Designing a minibinder against an XRE family regulator

The binder covers a patch of helices and loops on an XRE family transcriptional regulator from Streptomycetaceae, possibly a single domain of that protein. This surface is rich in arginine, with tyrosine, proline and small nonpolar side chains in between.

The target sequence is MTALPDDRELLKMAQRGMTHEEIGNLYGVTKQAVNKRLRALGYSSKPIARAVAELLPWDVEKEHRKALRYVNLRYWMRMQLGDEEVPAVRQRDGRNYAYLLAVKEVVLDYDAATGWSEVPRQPSDGRLAIRWPADAPEPSEEARKALELPEV

The starting binder, with three helices, is DFEDFYRELYELIKIFLLLKEDGDDDDEWAEQAEDKVLNFLEKRTGQIFNEKELDAIIDYVMEQSQ

Predicted starting complex, target first:
């Protein structure tokens, strides 16, 4: 018995699907090595969750990424792109936020200096959930699909 | 079978916590692992858990595996 059941449990995780994994289990490996092992074990190297972040026009600062508005927007986008792995509770939260934006007739806006805000919709926003920056490239068709608000 | 249920839940939670500690809270790897925990719980219990409830379950499972 190790002082850390975690060591034995981590080995089991590797054998179950983390493969080759004493490295992660033994504290002798970098964070990147553990992540690499998990990717080899069937966790997606580019999950839809990462794909939706790439569709957005913002470079969101680390301290702003935990805001519920941003998290729920991304759950909505994942659902709009057909991600079947979104848990039911997250589906509800994302849908509720998208409906809230639609009902209140606002869009989510972001500024690196000040963070998140919700501002009144303008005709140029169209059906998007967010204020697309005027100086950003036009949203892709996939971005438009993911960011489309529900009809109310 | 509670023993199999607990073992599978414990293993999923361990992977989630490992990835969470290794990176940022909003790391897509940690998010994917958390999704798997929630989906397992929803499938096996038929219940939907919010963030606070999930945190409580995680704390309980990890405390019991001392």

All structures and outcomes here are computed, so each verdict reflects a predicted interface and not a laboratory measurement. Replacements are always in the binder, and each mutant is made from, and compared with, the best design so far.

What happens when E31N and E42Q turn acids on helix 2 into amides? Glu31 forms salt bridges with the target's Arg74 and Arg78, while Glu42 lies against its Ala88 and hydrogen-bonds to that backbone. The mutant is a poorer predicted binder, with no reliable placement on the target. Losing negative charge at an arginine-rich surface is a plausible cause, though either replacement could be responsible.

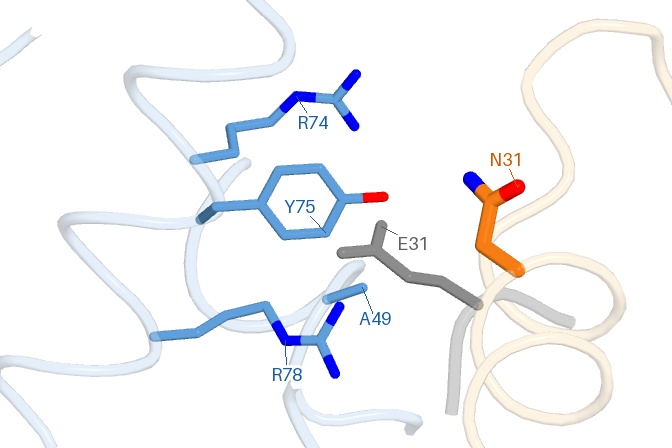
E31N near the target's Arg74, Tyr75 and Arg78, with the old side chain gray, the new one orange and target residues blue. Here and below, any dashes link polar atoms that lie close in one sampled model; the discussion ignores those that don't recur across predictions.

How does Q32W fare? Gln32 rests on the target's Tyr43 and hydrogen-bonds to the backbone of Ser44. The replacement is computed to be unfavorable, and the model finds no convincing complex. A rigid indole may be too bulky to follow this loop as a slender glutamine can.

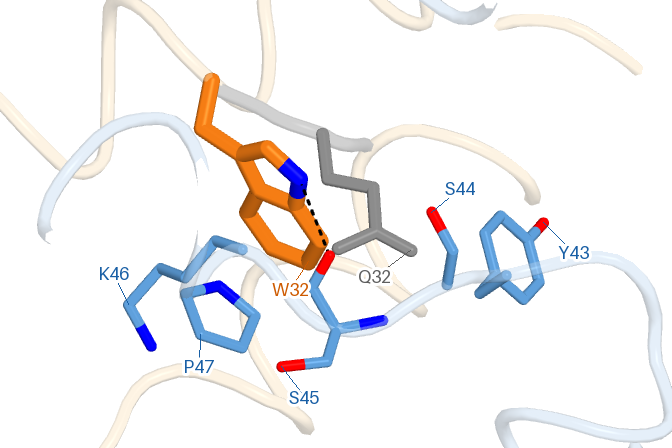
Q32W beside the target's Tyr43, Ser44 and Pro47.

What do D25L and E31K do together? Asp25, in a binder loop, has no lasting partner, whereas Glu31 pairs with the target's Arg74 and Arg78. The mutant scores below the starting design, and its position is uncertain. Lysine facing arginines would be expected to repel them, although a contribution from Leu25 cannot be excluded.

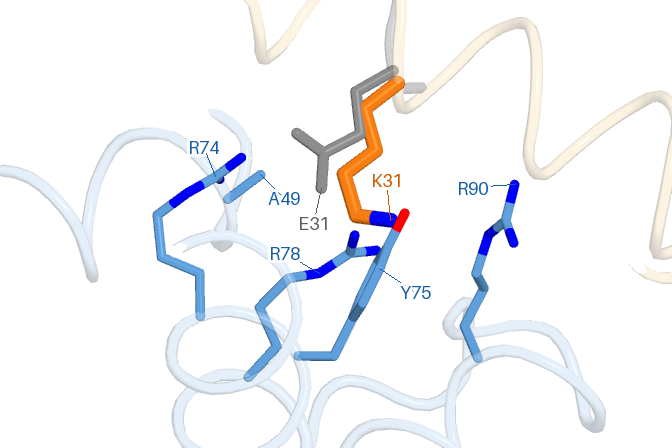
E31K, overlaid on the earlier pose, with the target's Arg74 and Arg78.

What about E11K with L38E? Glu11 on helix 1 makes no regular contact, and Leu38 nestles against the target's Pro87, Val89 and Arg90. The pair is predicted to be damaging, leaving no dependable binding mode. The likelier culprit is Glu38, since a carboxylate is costly to bury against proline and valine, but it is not tested alone.

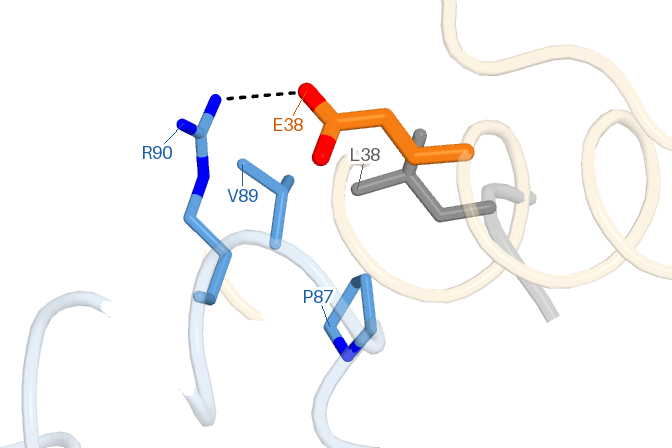
L38E with the target's Pro87, Val89 and Arg90.

How does the complex respond to D25A and N39D? Asp25 has no fixed partner, while Asn39 touches the target's Pro87 and hydrogen-bonds to the backbone of Glu85. The mutant scores about level with the starting design, which is retained. Ala25 grazes the target's Gln15, and Asp39 sits against the like-charged Glu85. The binder shifts, gaining a salt bridge from Asp27 to the target's Lys66 and losing the one from Glu31 to Arg78, so gains and losses may cancel.

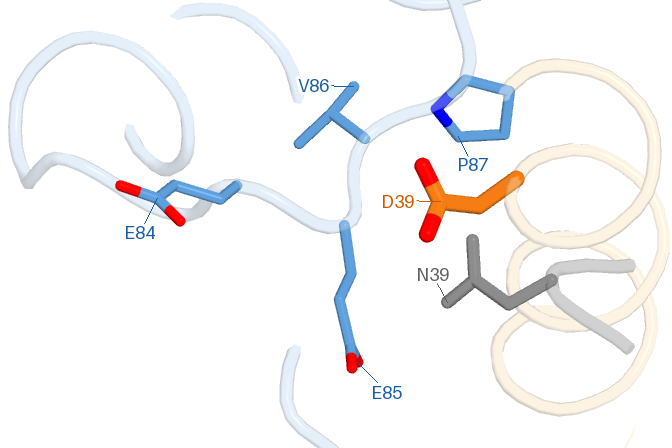
N39D beside the target's Glu85 and Pro87.

What follows from N39E and E42S? Asn39 and Glu42 hydrogen-bond to the target's backbone at Glu85 and Ala88, respectively. The combination is predicted to destabilize the complex, and no clear arrangement emerges. Since aspartate at 39 was tolerated in the previous mutant, added charge alone is an unconvincing explanation. Glutamate's extra length may matter, or serine may be too short to reach Ala88.

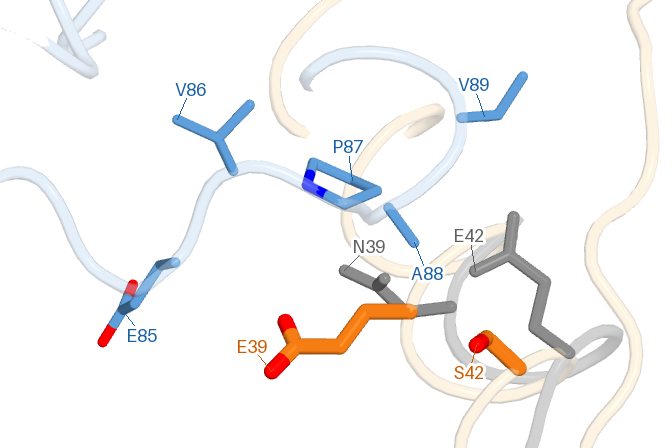
N39E and E42S along the target's Glu85, Pro87 and Ala88.

What is the effect of E42R plus F49D? Glu42 engages the target's Ala88, and Phe49, in the loop after helix 2, only brushes its Val89. This mutant is computed to be unfavorable and cannot be placed with confidence. Arginine cannot accept hydrogen bonds from backbone amides as glutamate can, and aspartate might disturb the binder's own packing. The two effects are not separated.

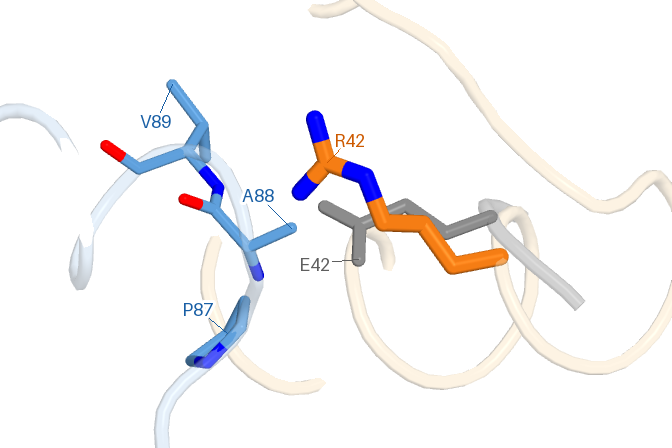
E42R, overlaid on the earlier pose, with the target's Pro87, Ala88 and Val89.

How do L12I and E31D compare with the originals? Leu12 has no persistent target contact, and Glu31 bridges to the target's Arg74 and Arg78. The pair is predicted to be tolerated, with no real gain, and is not carried forward. Ile12 also stays off the target, while the shorter Asp31 keeps only the bridge to Arg74. Alongside the asparagine and lysine mutants, this suggests that charge matters more than length at 31.

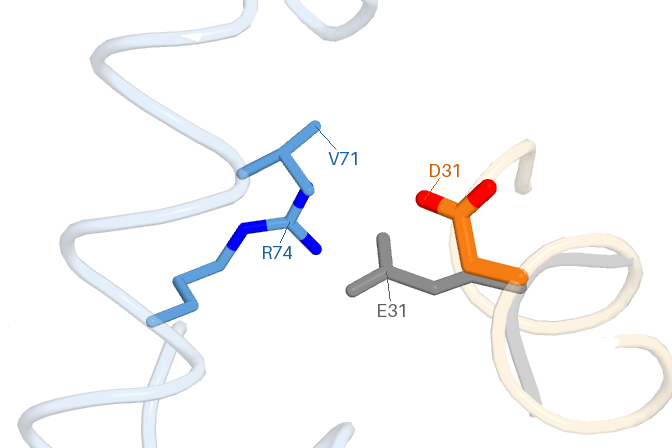
E31D near the target's Val71 and Arg74, with the old binder overlaid on the new pose.

What does F49M do by itself? Phe49 makes only glancing contact with the target's Val89. The prediction is essentially unchanged, so phenylalanine stays. Met49 skims the same valine, and small contact changes appear elsewhere. This peripheral position seems to accept another large nonpolar side chain.

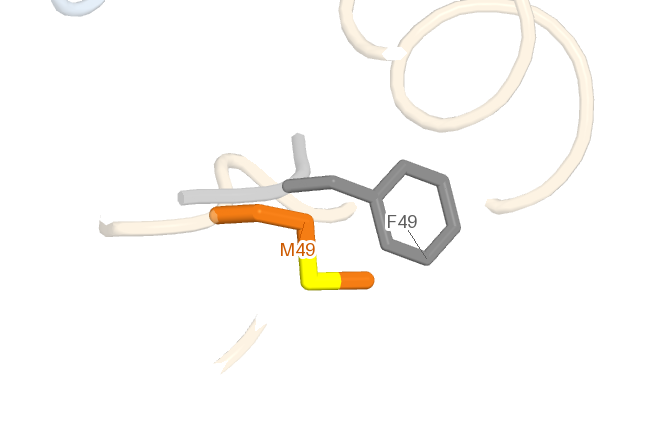
F49M, with no target residue close enough to be drawn.

What happens with D35R? Asp35, on helix 2, forms a salt bridge with the target's Arg78 and touches its Pro87. The mutant is a poorer predicted binder and finds no well-defined pose. This lone replacement puts a long positive side chain opposite an arginine, so repulsion, perhaps with crowding, is the likely cause.

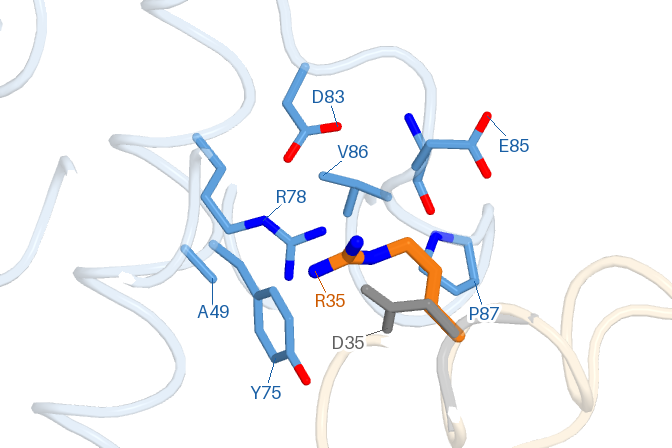
D35R, overlaid on the earlier pose, with the target's Tyr75, Arg78 and Pro87.

How does the exchange of aromatic rings in W29Y play out? Trp29 lies over the target's Tyr43, Ser44 and Ser45. The mutant scores far above the starting design and becomes the best design so far. Tyr29 keeps contact with Tyr43 and now meets the target's Arg39 and Pro47. As the binder shifts, Asp35 hydrogen-bonds to the target's Tyr75 and the Asp25 backbone to Arg50, while Gln32 lets go of Ser44. The smaller ring probably lets helix 2 seat better while keeping a flat face against tyrosine and proline.

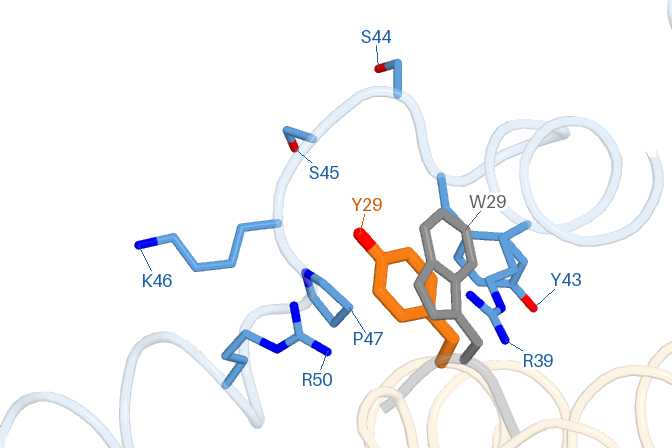
W29Y among the target's Arg39, Tyr43, Ser44, Ser45 and Pro47.

What do D22L and E51Q bring? In the current pose, Asp22 on helix 1 touches and hydrogen-bonds to the target's Asn35, while Glu51 on helix 3 has no steady partner. The pair is predicted to be strongly advantageous, and both replacements are kept. Leu22 settles against the target's Leu11 and Lys12, its backbone hydrogen-bonding to Gln15, and Gln51 hydrogen-bonds to Arg90. The binder's Glu21 also gains a salt bridge with Arg8, and Asp26 bonds to Gln15 and Tyr43. Leucine plausibly anchors helix 1 on nonpolar surface, but the credit cannot be divided.

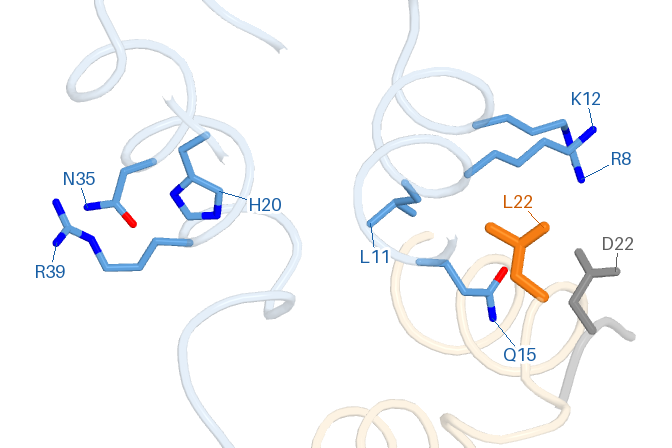
D22L with the target's Leu11, Lys12, Gln15 and Asn35.

What comes of L19M together with D27W? Leu19 touches the target's Leu11, and Asp27, early in helix 2, has no consistent contact. The mutant is a better predicted binder and takes over as the best design so far. Met19 extends across the target's Leu11, Leu41 and Tyr43, while Trp27 lies against Ala49, Arg65 and Arg74. Flexible methionine can fill an irregular nonpolar patch, and an indole suits arginine side chains. Either or both may outweigh the contacts lost, which include Glu31's bridge to the target's Arg78.

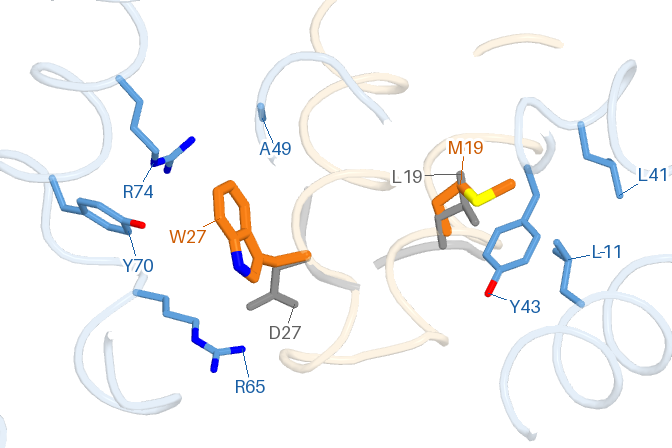
L19M and D27W with the target's Leu11, Leu41, Tyr43, Ala49, Arg65 and Arg74.

What does shortening an acid with E21D do? Glu21 lies along the target's Arg8 and forms a salt bridge with it. The replacement is computed to be neutral and is not adopted. Asp21 gives up the packing but retains the bridge, which suggests that charge pairing is the more useful part.

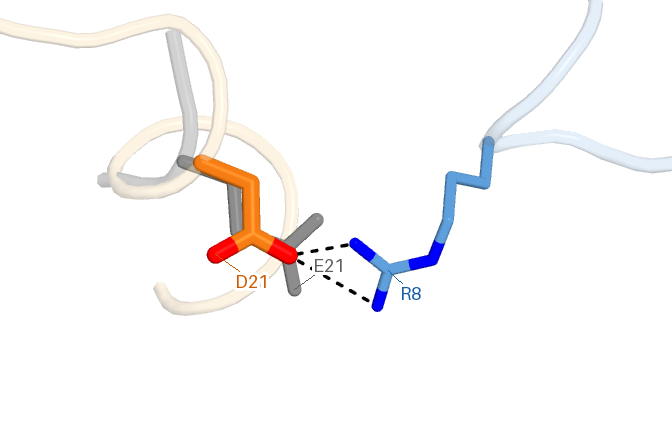
E21D opposite the target's Arg8.

How do N50T and Q51Y fare at the start of helix 3? Asn50 lightly touches the target's Val89, and Gln51 hydrogen-bonds to its Arg90. The mutant scores below the best design so far. Thr50 loses the light contact, yet Tyr51 both bonds to Arg90 and rests against it. These contacts do not readily explain the decline.

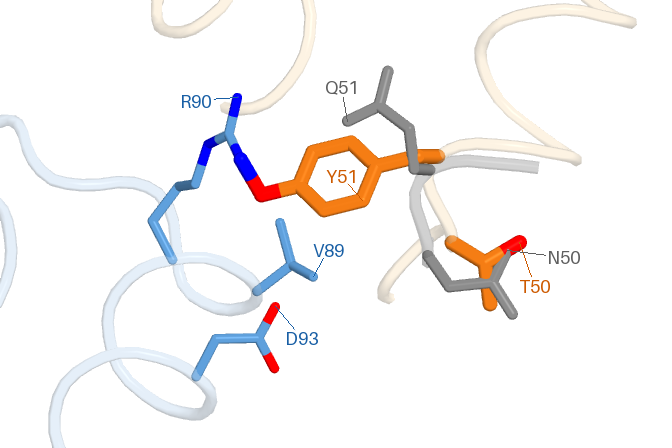
N50T and Q51Y near the target's Val89, Arg90 and Asp93.

What happens when E28A and E42A trim both ends of helix 2? Glu28 lies against the target's Pro47, Ala49 and Arg50, with a salt bridge to Arg50. Glu42 now contacts Pro87 and Ala88 and hydrogen-bonds to the backbone of Ala88 and Val89. The pair is predicted to destabilize the complex greatly. Ala28 still touches Pro47 and Arg50 but cannot form the bridge, Ala42 loses its hold, and the binder's Met19 and Leu22 shed some contacts. Both glutamates may act as anchors, though their separate contributions are unknown.

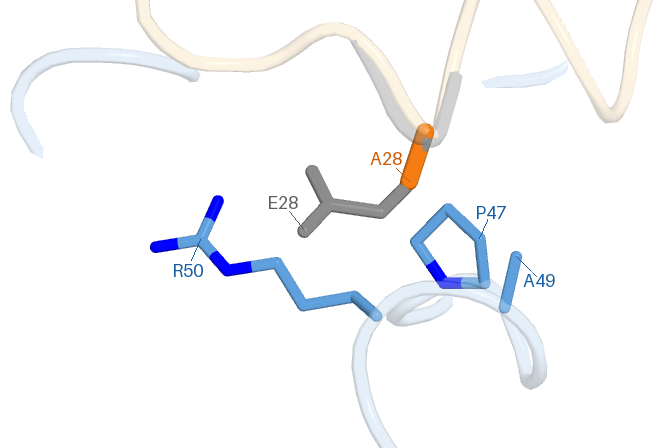
E28A with the target's Pro47, Ala49 and Arg50.

What is the result of E21Q with E34N? Glu21 pairs with the target's Arg8, and Glu34 with its Arg90. The mutant is a far poorer predicted binder. Gln21 moves to the target's Thr19 and the backbone of His20, Asn34 makes only a hydrogen bond to Arg90, and the binder's Met19 leaves Leu11 and Leu41. Amides can form hydrogen bonds but not ion pairs, and helix 1 appears to slip, although neither replacement is isolated.

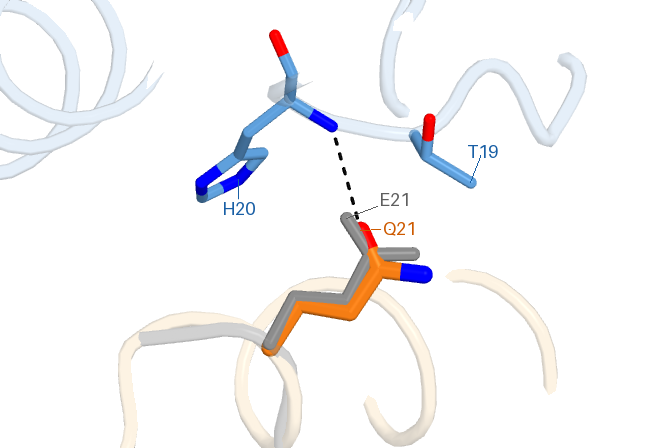
E21Q near the target's Thr19 and His20, with the old binder overlaid on the new pose.

How does Y29I combined with E31N turn out? Tyr29 sits against the target's Tyr43 and Pro47, while Glu31 bridges to Arg74 and touches Tyr75. The pair is computed to be highly unfavorable. Ile29 keeps Pro47 but trades Tyr43 for Gln15, and Asn31 has no lasting contact. Losing the aromatic face, the charge or both probably loosens helix 2, consistent with the earlier mutants that removed the acid at 31.

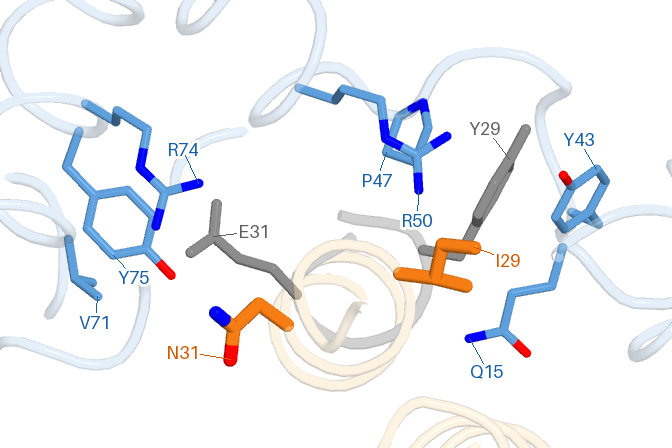
Y29I and E31N with the target's Gln15, Tyr43, Pro47, Arg74 and Tyr75.

The best design overall carries L19M, D22L, D27W, W29Y and E51Q. It scores far above the starting design, and its interface is predicted with confidence.

Its sequence is DFEDFYRELYELIKIFLLMKELGDDDWEYAEQAEDKVLNFLEKRTGQIFNQKELDAIIDYVMEQSQ

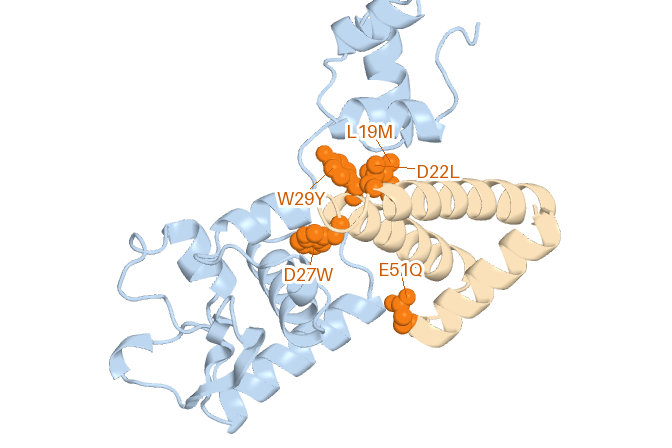
The final complex, with the target pale blue, the binder pale orange and side chains that differ from the start as orange spheres.

For this target, the predictions favor a binder whose helix 2 presents acids to the arginines: Glu28 to Arg50, Glu31 to Arg74, Glu34 to Arg90 and Asp35 to Arg78. Glu21 on helix 1 does the same for Arg8, and aspartate appears adequate at 21 or 31. Glu42 holds the target's backbone at Ala88 and Val89, and Gln51 offers a hydrogen bond to Arg90.

Between these polar contacts, the predictions favor well-fitted rings and nonpolar side chains. Tyrosine at 29, against the target's Tyr43 and Pro47, is the clearest individual gain. Met19 and Leu22 cover the target's Leu11 and Tyr43, Trp27 lies along Arg65 and Arg74, and Leu38 meets Pro87 and Val89, though these positions were changed only in pairs.

The predictions argue most directly against arginine at 35 and tryptophan at 32, and for avoiding tryptophan in place of tyrosine at 29. Paired replacements also caution against neutralizing or reversing the interface acids, putting a charge at 38, or giving up the aromatic ring at 29.